# A nanobody against a Treponema parvum Hpt domain

A histidine, the amino acid that gives histidine phosphotransfer (Hpt) domains their name, sits on one helix of this binding site. The target is an Hpt domain-containing protein from Treponema parvum, and its mostly helical site mixes hydrophobic side chains with charged and polar ones. All structures and binding effects described here are computed predictions, not experimental measurements.

Target sequence, possibly one domain of the protein: MDLQILDVKQAMDMVDNDESLFTILLEGFLTDTQFDKDRLAELIKQKKFEEAASSVHRVKGAARQLCAQQLAAKGQELEDLLRRKSDEDAALKAKEFFDLYDKTRKIMSDELRRLK

Starting nanobody: QVKLEESGGGLVQAGRSLRLSCAASEHLESLFLVGWFRQAPGKERESVAVILVSTGRTSYADSVKGRFTISRDNAKKTLYLQMNSLKPEDTAVYYCAALSWDSPKLFSWGQGTQVTVSS

Predicted starting complex, target first:
Amino acid sequence: MDLQILDVKQAMDMVDNDESLFTILLEGFLTDTQFDKDRLAELIKQKKFEEAASSVHRVKGAARQLCAQQLAAKGQELEDLLRRKSDEDAALKAKEFFDLYDKTRKIMSDELRRLK
Amino acid sequence: QVKLEESGGGLVQAGRSLRLSCAASEHLESLFLVGWFRQAPGKERESVAVILVSTGRTSYADSVKGRFTISRDNAKKTLYLQMNSLKPEDTAVYYCAALSWDSPKLFSWGQGTQVTVSS
Repeated sequence: MDLQILDVKQAMDMVDNDESLFTILLEGFLTDTQFDKDRLAELIKQKKFEEAASSVHRVKGAARQLCAQQLAAKGQELEDLLRRKSDEDAALKAKEFFDLYDKTRKIMSDELRRLK
Repeated sequence: QVKLEESGGGLVQAGRSLRLSCAASEHLESLFLVGWFRQAPGKERESVAVILVSTGRTSYADSVKGRFTISRDNAKKTLYLQMNSLKPEDTAVYYCAALSWDSPKLFSWGQGTQVTVSS
């Protein structure tokens, strides 16, 4: 079973089909979970793995709450790598996470526009 | 898991006011979203007012706009709902709710406080 980038049906079910609440949660992700990609890349470069993992953990949690399944899964993978204090493939995994984060934001923005 | 406890409910005449309070076990600024929900007899639970914690943005149900105000006191770890111009249709159990960044559950809920508005 393929993970979805944004599982709108599941997210709506979890908020009891409250479109207003879902709209607010989407807005919250797009505006409040600001993710500084350059800072994360720098933290990994400096081997500050705990700080890097905490940044990823926050975005992963928000993605999970909104049923952005792929971003949550990729974020978990990257967080686990960083908490092992391994720089093995950390830069590559971070890039994959960045690319998916951007794609996820676009899909959430499109969904927000549809609901308005 | 954040623990939430509501207070301030009661019986009140239509047109009057009540203020609900919600004490949280954690600092409110560490949460993603906080808010008030209500459930009237025989109806599904609905959101009443919510705050996005990091920006302070609020959203209200259409039925309460202009009458209800959500606010918070971060120092006291307390969320408030000021309910003015109460109507009989506002009668419900009111729940304080919070959403954290890494909770395994979508929302943490208080036990609820009854608000009854008589005509």

Numbering runs sequentially along each chain, not by an antibody scheme. Every substitution is in the nanobody, and each trial is made on and compared with the running best, initially the starting design.

## CDR1 and CDR2 along the helix bearing target Gly28

Trial 1, Thr55→Lys in CDR2, leaves predicted affinity about the same. The threonine only grazes target Asp32, whereas the lysine rests against it and hydrogen-bonds to the backbone of target Thr31. The cost of ordering a flexible side chain may offset these contacts.

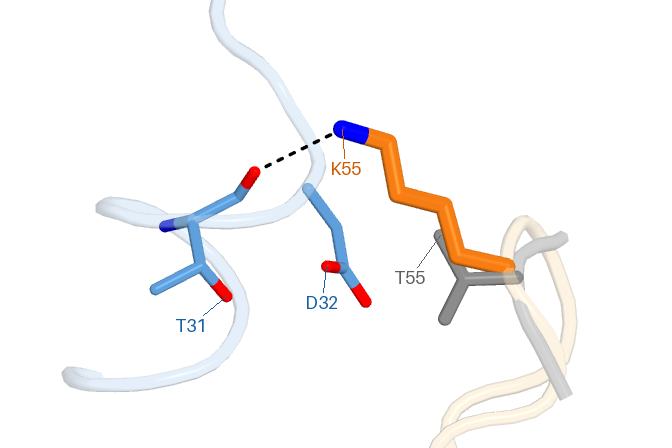
Thr55→Lys near target Thr31 and Asp32, with the old binder laid onto the new pose; old side chains are gray, new ones orange and target residues blue. Dashes in these pictures mark polar contacts in a single prediction; only those that persist from model to model count as bonds in the text.

Trial 2 pairs Phe32→Tyr in CDR1 with Ser54→Pro in CDR2, and the modelled interaction hardly changes. The ring keeps target Leu25 but leaves Gly28, while proline, lacking a hydroxyl, gives up serine's hydrogen bond to target Asp32. Neither lost contact appears essential here.

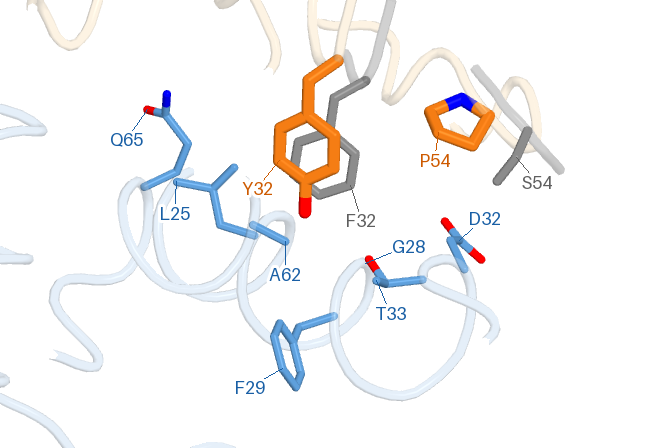
Phe32→Tyr and Ser54→Pro with target Leu25, Gly28 and Asp32.

In trial 3, Phe32→Ser and the CDR3 substitution Ser100→Asp are together expected to make little difference. Serine cannot cover target Leu25 and Gly28 as the ring does, and aspartate stays marginal to target Gln65. Binder Trp101 gains contacts with target Gly28 and Asp32, which may compensate.

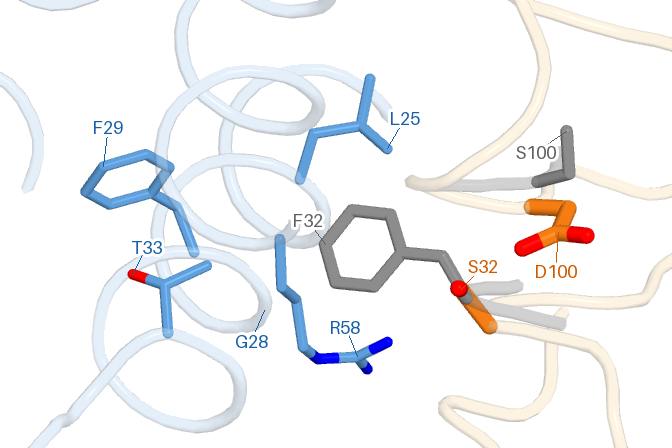
Phe32→Ser and Ser100→Asp with target Leu25, Gly28 and Arg58.

## CDR3 against target His57 through Gln65

With Asp102→Leu in trial 4, predicted affinity holds steady. Leucine cannot keep aspartate's hydrogen bond to target His57 and merely brushes it, suggesting that this bond contributes little on balance.

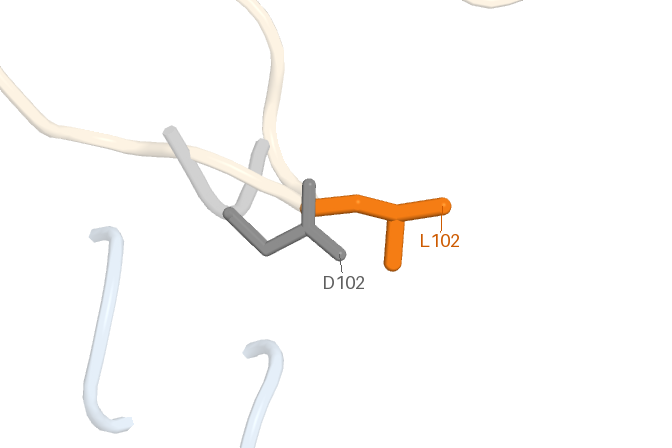
Asp102→Leu, with the old binder laid onto the new pose.

Trial 5, Ser100→Lys, is also predicted to be neutral. Serine lies at the fringe of target Gln65, and the longer lysine finds no lasting partner. The starting design remains the running best.

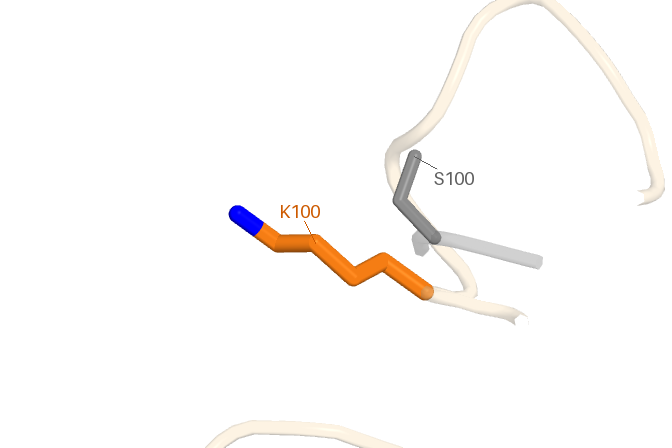
Ser100→Lys, with no target residue close enough to draw.

Trial 6 combines Trp101→Tyr with Asp102→Ser, and predicted affinity rises. Like tryptophan, tyrosine lies against target Arg58 and Ala62, but it adds hydrogen bonds to target Asp32 and Arg58. Serine preserves the bond to target His57. A hydroxyl-tipped ring plausibly suits this partly charged surface, although the two effects cannot be separated. Both substitutions are carried forward.

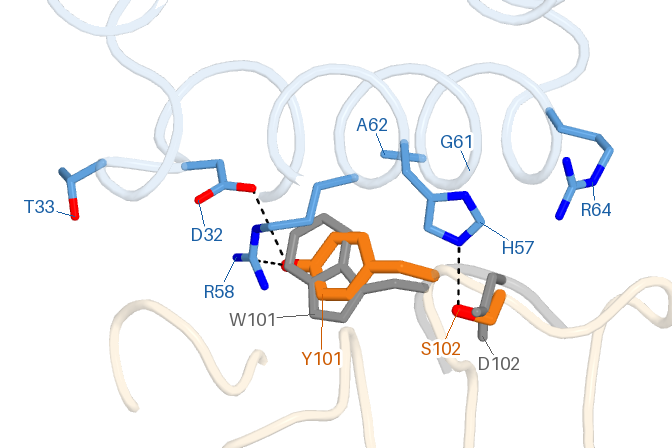
Trp101→Tyr and Asp102→Ser with target Asp32, His57, Arg58 and Ala62.

Ser100→Leu and Tyr101→Asn, in trial 7, are predicted to weaken binding greatly. In the running best, Ser100 makes a backbone hydrogen bond to target Gln65, and Tyr101 links target Asp32 and Arg58. The variant cannot be placed reliably, so its contacts are unknown.

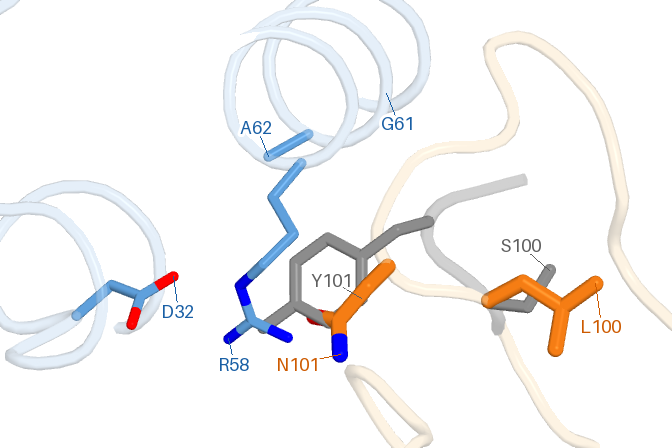
Ser100→Leu and Tyr101→Asn laid onto the earlier pose, near target Asp32, Arg58 and Ala62.

Trial 8 introduces Leu99→Trp and Ser100→Asp, and the modelled interaction gets weaker. Leucine leans on target Gln65; tryptophan also hydrogen-bonds to it and reaches target Val15 and Leu25. Position 100 keeps its backbone bond, but binder Ser102 loses its bond to target His57. The mostly richer contacts do not explain the decline.

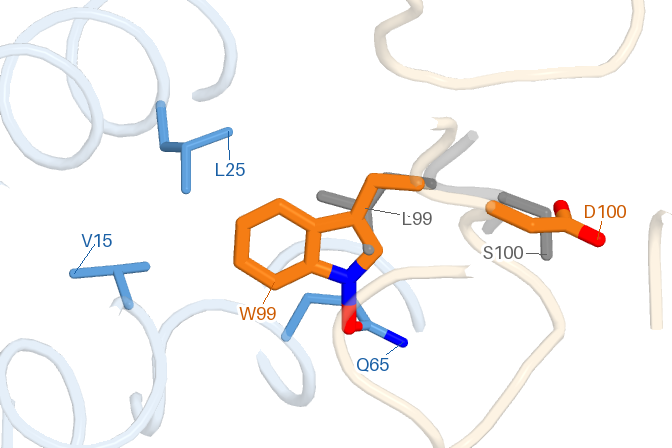
Leu99→Trp and Ser100→Asp with target Val15, Leu25 and Gln65.

Trial 9 makes Tyr101→Asn alone, and predicted affinity falls steeply, again without a dependable pose. Asparagine can hydrogen-bond but is probably too small to replace a ring lying across target Arg58 and Ala62. This substitution is enough to produce a loss like that of trial 7, leaving the effect of Leu100 unresolved.

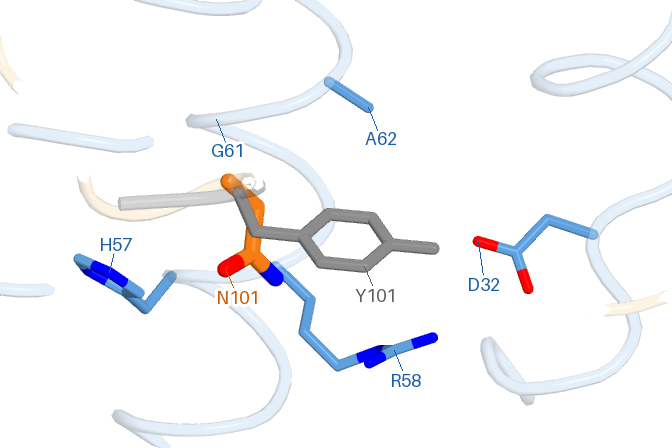
Tyr101→Asn laid onto the earlier pose, near target Asp32, His57 and Arg58.

In trial 10, Tyr101→Phe with Leu106→Arg is expected to reduce affinity. Without the hydroxyl, the ring loses its bonds to target Asp32 and Arg58 and only skims Gly61 and Arg64. Arginine gives up leucine's contacts with target Met14 and Gln65 and forms no stable replacement. Either change could be responsible.

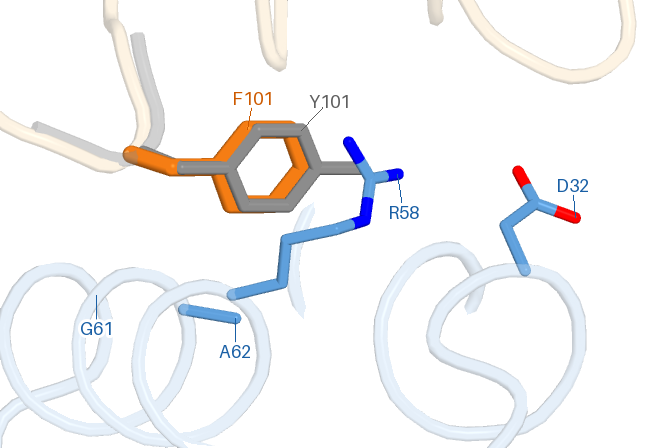
Tyr101→Phe with target Asp32, Arg58, Gly61 and Ala62.

## The loops around target Gly28 and Asp32

Trial 11 makes Leu33→Gln in CDR1 and Leu52→Ser in CDR2, which together are expected to hurt badly. Binder Leu52 covers target Gly28, and binder Leu33 borders target Leu21, Ile24 and Leu25. No trustworthy pose emerges, but polar replacements probably suit this hydrophobic face poorly.

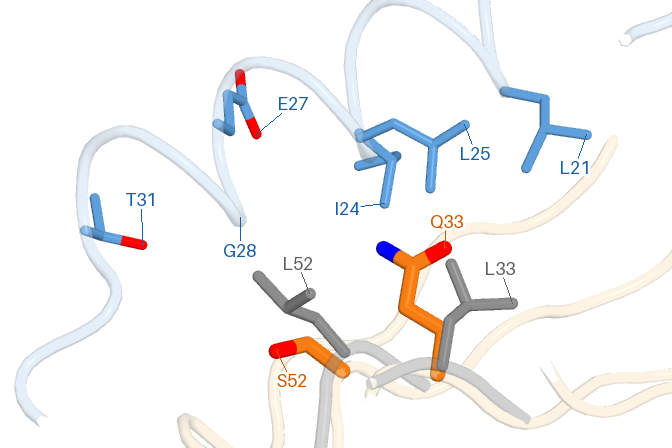
Leu33→Gln and Leu52→Ser laid onto the earlier pose, near target Leu21, Ile24, Leu25 and Gly28.

Trial 12, Thr55→His with Arg57→Gln in CDR2, is predicted to weaken binding. Where threonine grazes target Thr31, histidine hydrogen-bonds to target Asp32. Glutamine trades arginine's salt bridge with target Glu27 for a hydrogen bond to Thr31. The nanobody shifts, breaking bonds from its Ser47 to target Asp18 and its Tyr101 to target Arg58, which may outweigh the local gains.

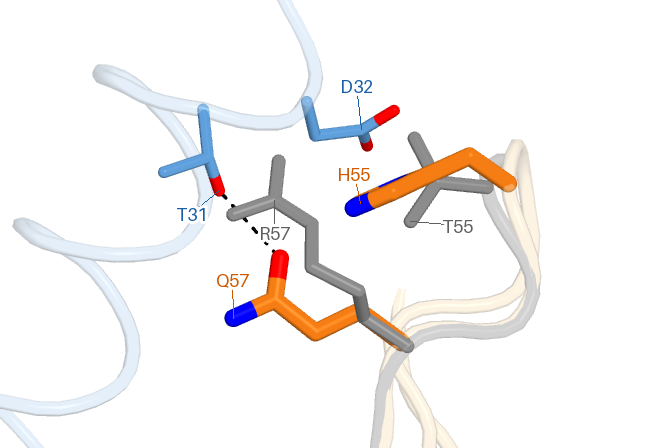
Thr55→His and Arg57→Gln near target Thr31 and Asp32, with the old binder laid onto the new pose.

With Tyr101→Gln in trial 13, predicted affinity falls, though less severely than with asparagine. The variant's placement is uncertain. A longer amide apparently still cannot stand in for the CDR3 ring against target Arg58 and Ala62.

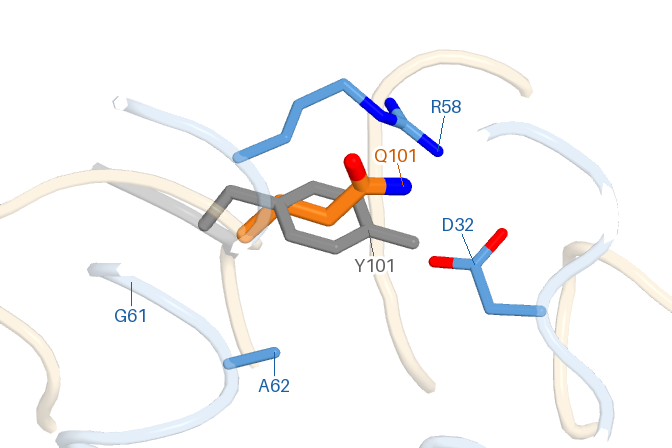
Tyr101→Gln laid onto the earlier pose, near target Asp32, Arg58 and Ala62.

Trial 14 combines Phe32→Glu with Thr55→His, and the modelled interaction weakens. Glutamate loses the ring's hold on target Leu25 and Gly28, while histidine settles against target Asp32. The pose moves, and binder Leu52, Ser100 and Tyr101 lose contacts. Negative charge may be unwelcome near target Asp32, but His55 appears in both shifted poses and could also contribute.

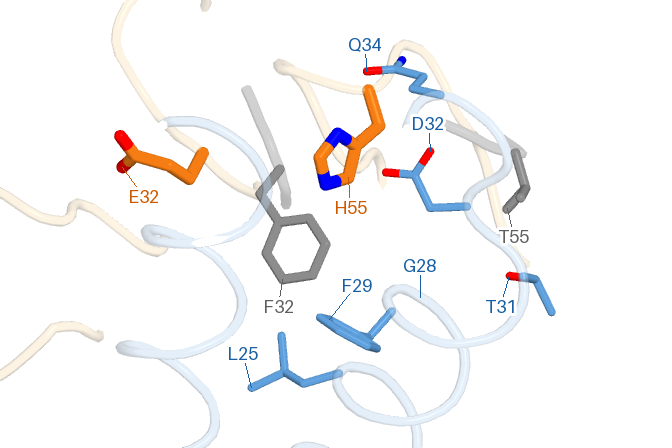
Phe32→Glu and Thr55→His with target Leu25, Gly28, Thr31 and Asp32.

Arg57→Gln and Tyr101→Glu, in trial 15, are expected to reduce affinity sharply. They remove both the charge that pairs with target Glu27 and the ring beside target Arg58. Repulsion between the new glutamate and target Asp32 is possible, but there is no reliable pose to support it.

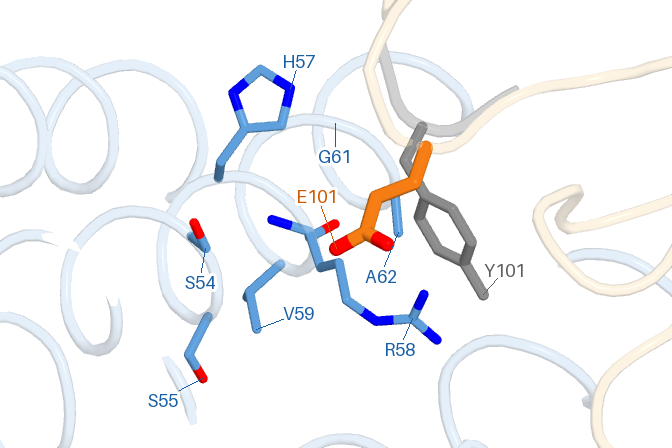
Tyr101→Glu laid onto the earlier pose, near target His57, Arg58, Gly61 and Ala62.

## CDR3 between target Met14 and His57

Trial 16 makes Leu106→Gly, and predicted affinity rises greatly. Leucine's side-chain contacts with target Met14 and Gln65 give way to a backbone hydrogen bond to Gln65. Binder Pro104 gains one too, while binder Phe32 reaches target Ala62 and binder Leu33 meets target Leu25. Glycine's small size and conformational freedom probably let the loop seat more closely. This variant becomes the running best.

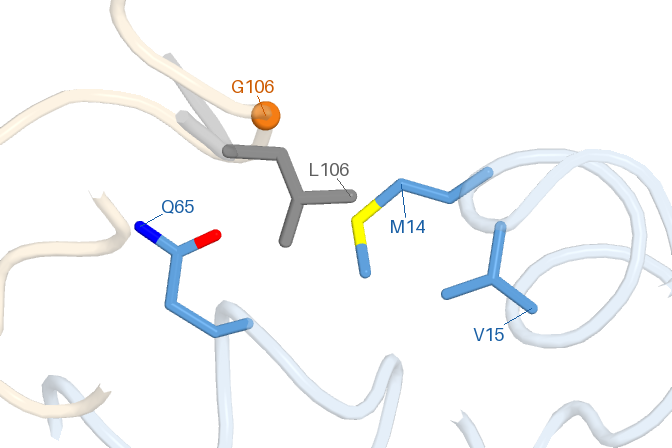
Leu106→Gly with target Met14, Val15 and Gln65.

In trial 17, Ser102→Asp and Lys105→Glu are expected to hurt. Aspartate keeps the bond to target His57, but glutamate loses lysine's hydrogen bond to target Gln10 and its contact with Cys67. Backbone bonds from binder Pro104 and Gly106 to target Gln65 also disappear. The contacts point toward the charge reversal, although it is not tested alone.

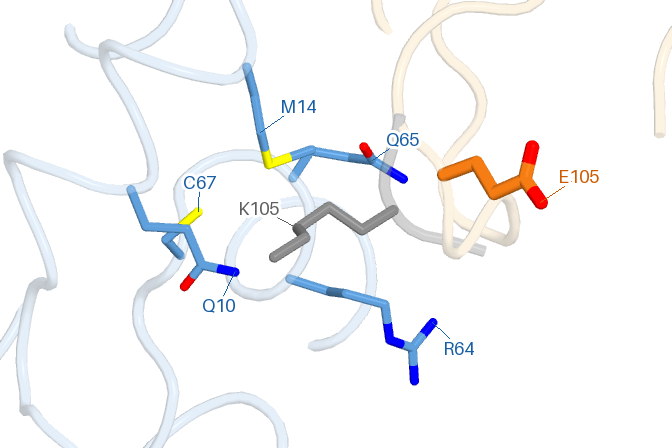
Lys105→Glu with target Gln10, Met14, Gln65 and Cys67.

Trial 18, Ser102→Tyr, leaves the modelled interaction about as strong. The serine's hydrogen bond to target His57 becomes ring packing, and a backbone bond to target Gln65 appears. Binder Tyr101 loses contacts with target Gly61 and Arg64, perhaps cancelling any gain. Serine stays.

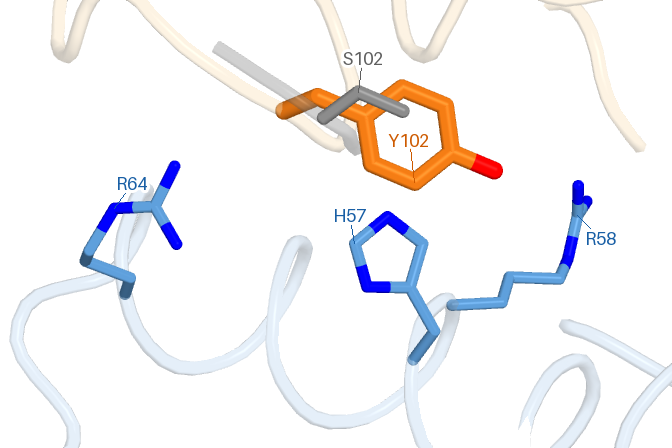
Ser102→Tyr with target His57, Arg58 and Arg64.

## CDR2 beside target Glu27 and Asp32

Trial 19 pairs Thr55→Ser with Arg57→Ile and is expected to enhance affinity. Unlike the loosely placed threonine, serine hydrogen-bonds to target Asp32 through both side chain and backbone, and binder Ser54 adds a backbone bond there. Isoleucine gives up the salt bridge and only brushes target Ile24, Glu27 and Thr31, while binder Val50 gains contact with Ile24. A closer fit around target Asp32 may outweigh the lost charge pair, but the credit belongs to the substitutions jointly. Both are kept.

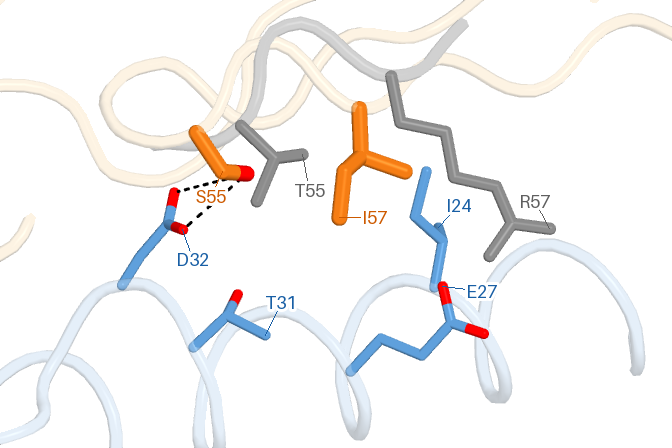
Thr55→Ser and Arg57→Ile with target Ile24, Glu27, Thr31 and Asp32.

## The whole interface

The overall best design carries Thr55→Ser, Arg57→Ile, Trp101→Tyr, Asp102→Ser and Leu106→Gly. Its predicted binding is far stronger than that of the starting nanobody, and its interface is modelled with confidence.

Its sequence: QVKLEESGGGLVQAGRSLRLSCAASEHLESLFLVGWFRQAPGKERESVAVILVSSGITSYADSVKGRFTISRDNAKKTLYLQMNSLKPEDTAVYYCAALSYSSPKGFSWGQGTQVTVSS

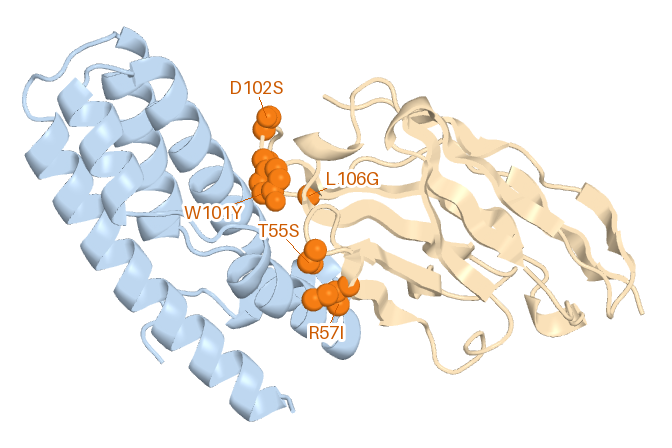
The whole complex, with the target pale blue, the binder pale orange and side chains that differ from the start as orange spheres.

The predictions favor an aromatic side chain at binder position 101, with tyrosine in the best design lying against target Thr33, Arg58, Gly61 and Ala62. They favor glycine at 106, in a CDR3 that makes backbone hydrogen bonds to target Arg64 and Gln65. Paired substitutions also support keeping Lys105 near target Gln10 and placing a small hydroxyl side chain at 55 beside target Asp32.

Hydrophobic binder residues at 33, 37, 50, 52, 99 and 107 cover the target face formed by Leu21, Ile24, Leu25 and Gly28. Binder position 102 accepts varied side chains, and the salt bridge from binder position 57 appears dispensable when Ile57 accompanies Ser55.

The predictions most clearly disfavor amide side chains at binder position 101. Less certainly, because the changes come in pairs, they argue against polar replacements at 33 and 52, glutamate at 32, 101 or 105, histidine at 55, tryptophan at 99 and arginine at 106. Overall, they favor closely seated loops over extra contacts made by larger side chains.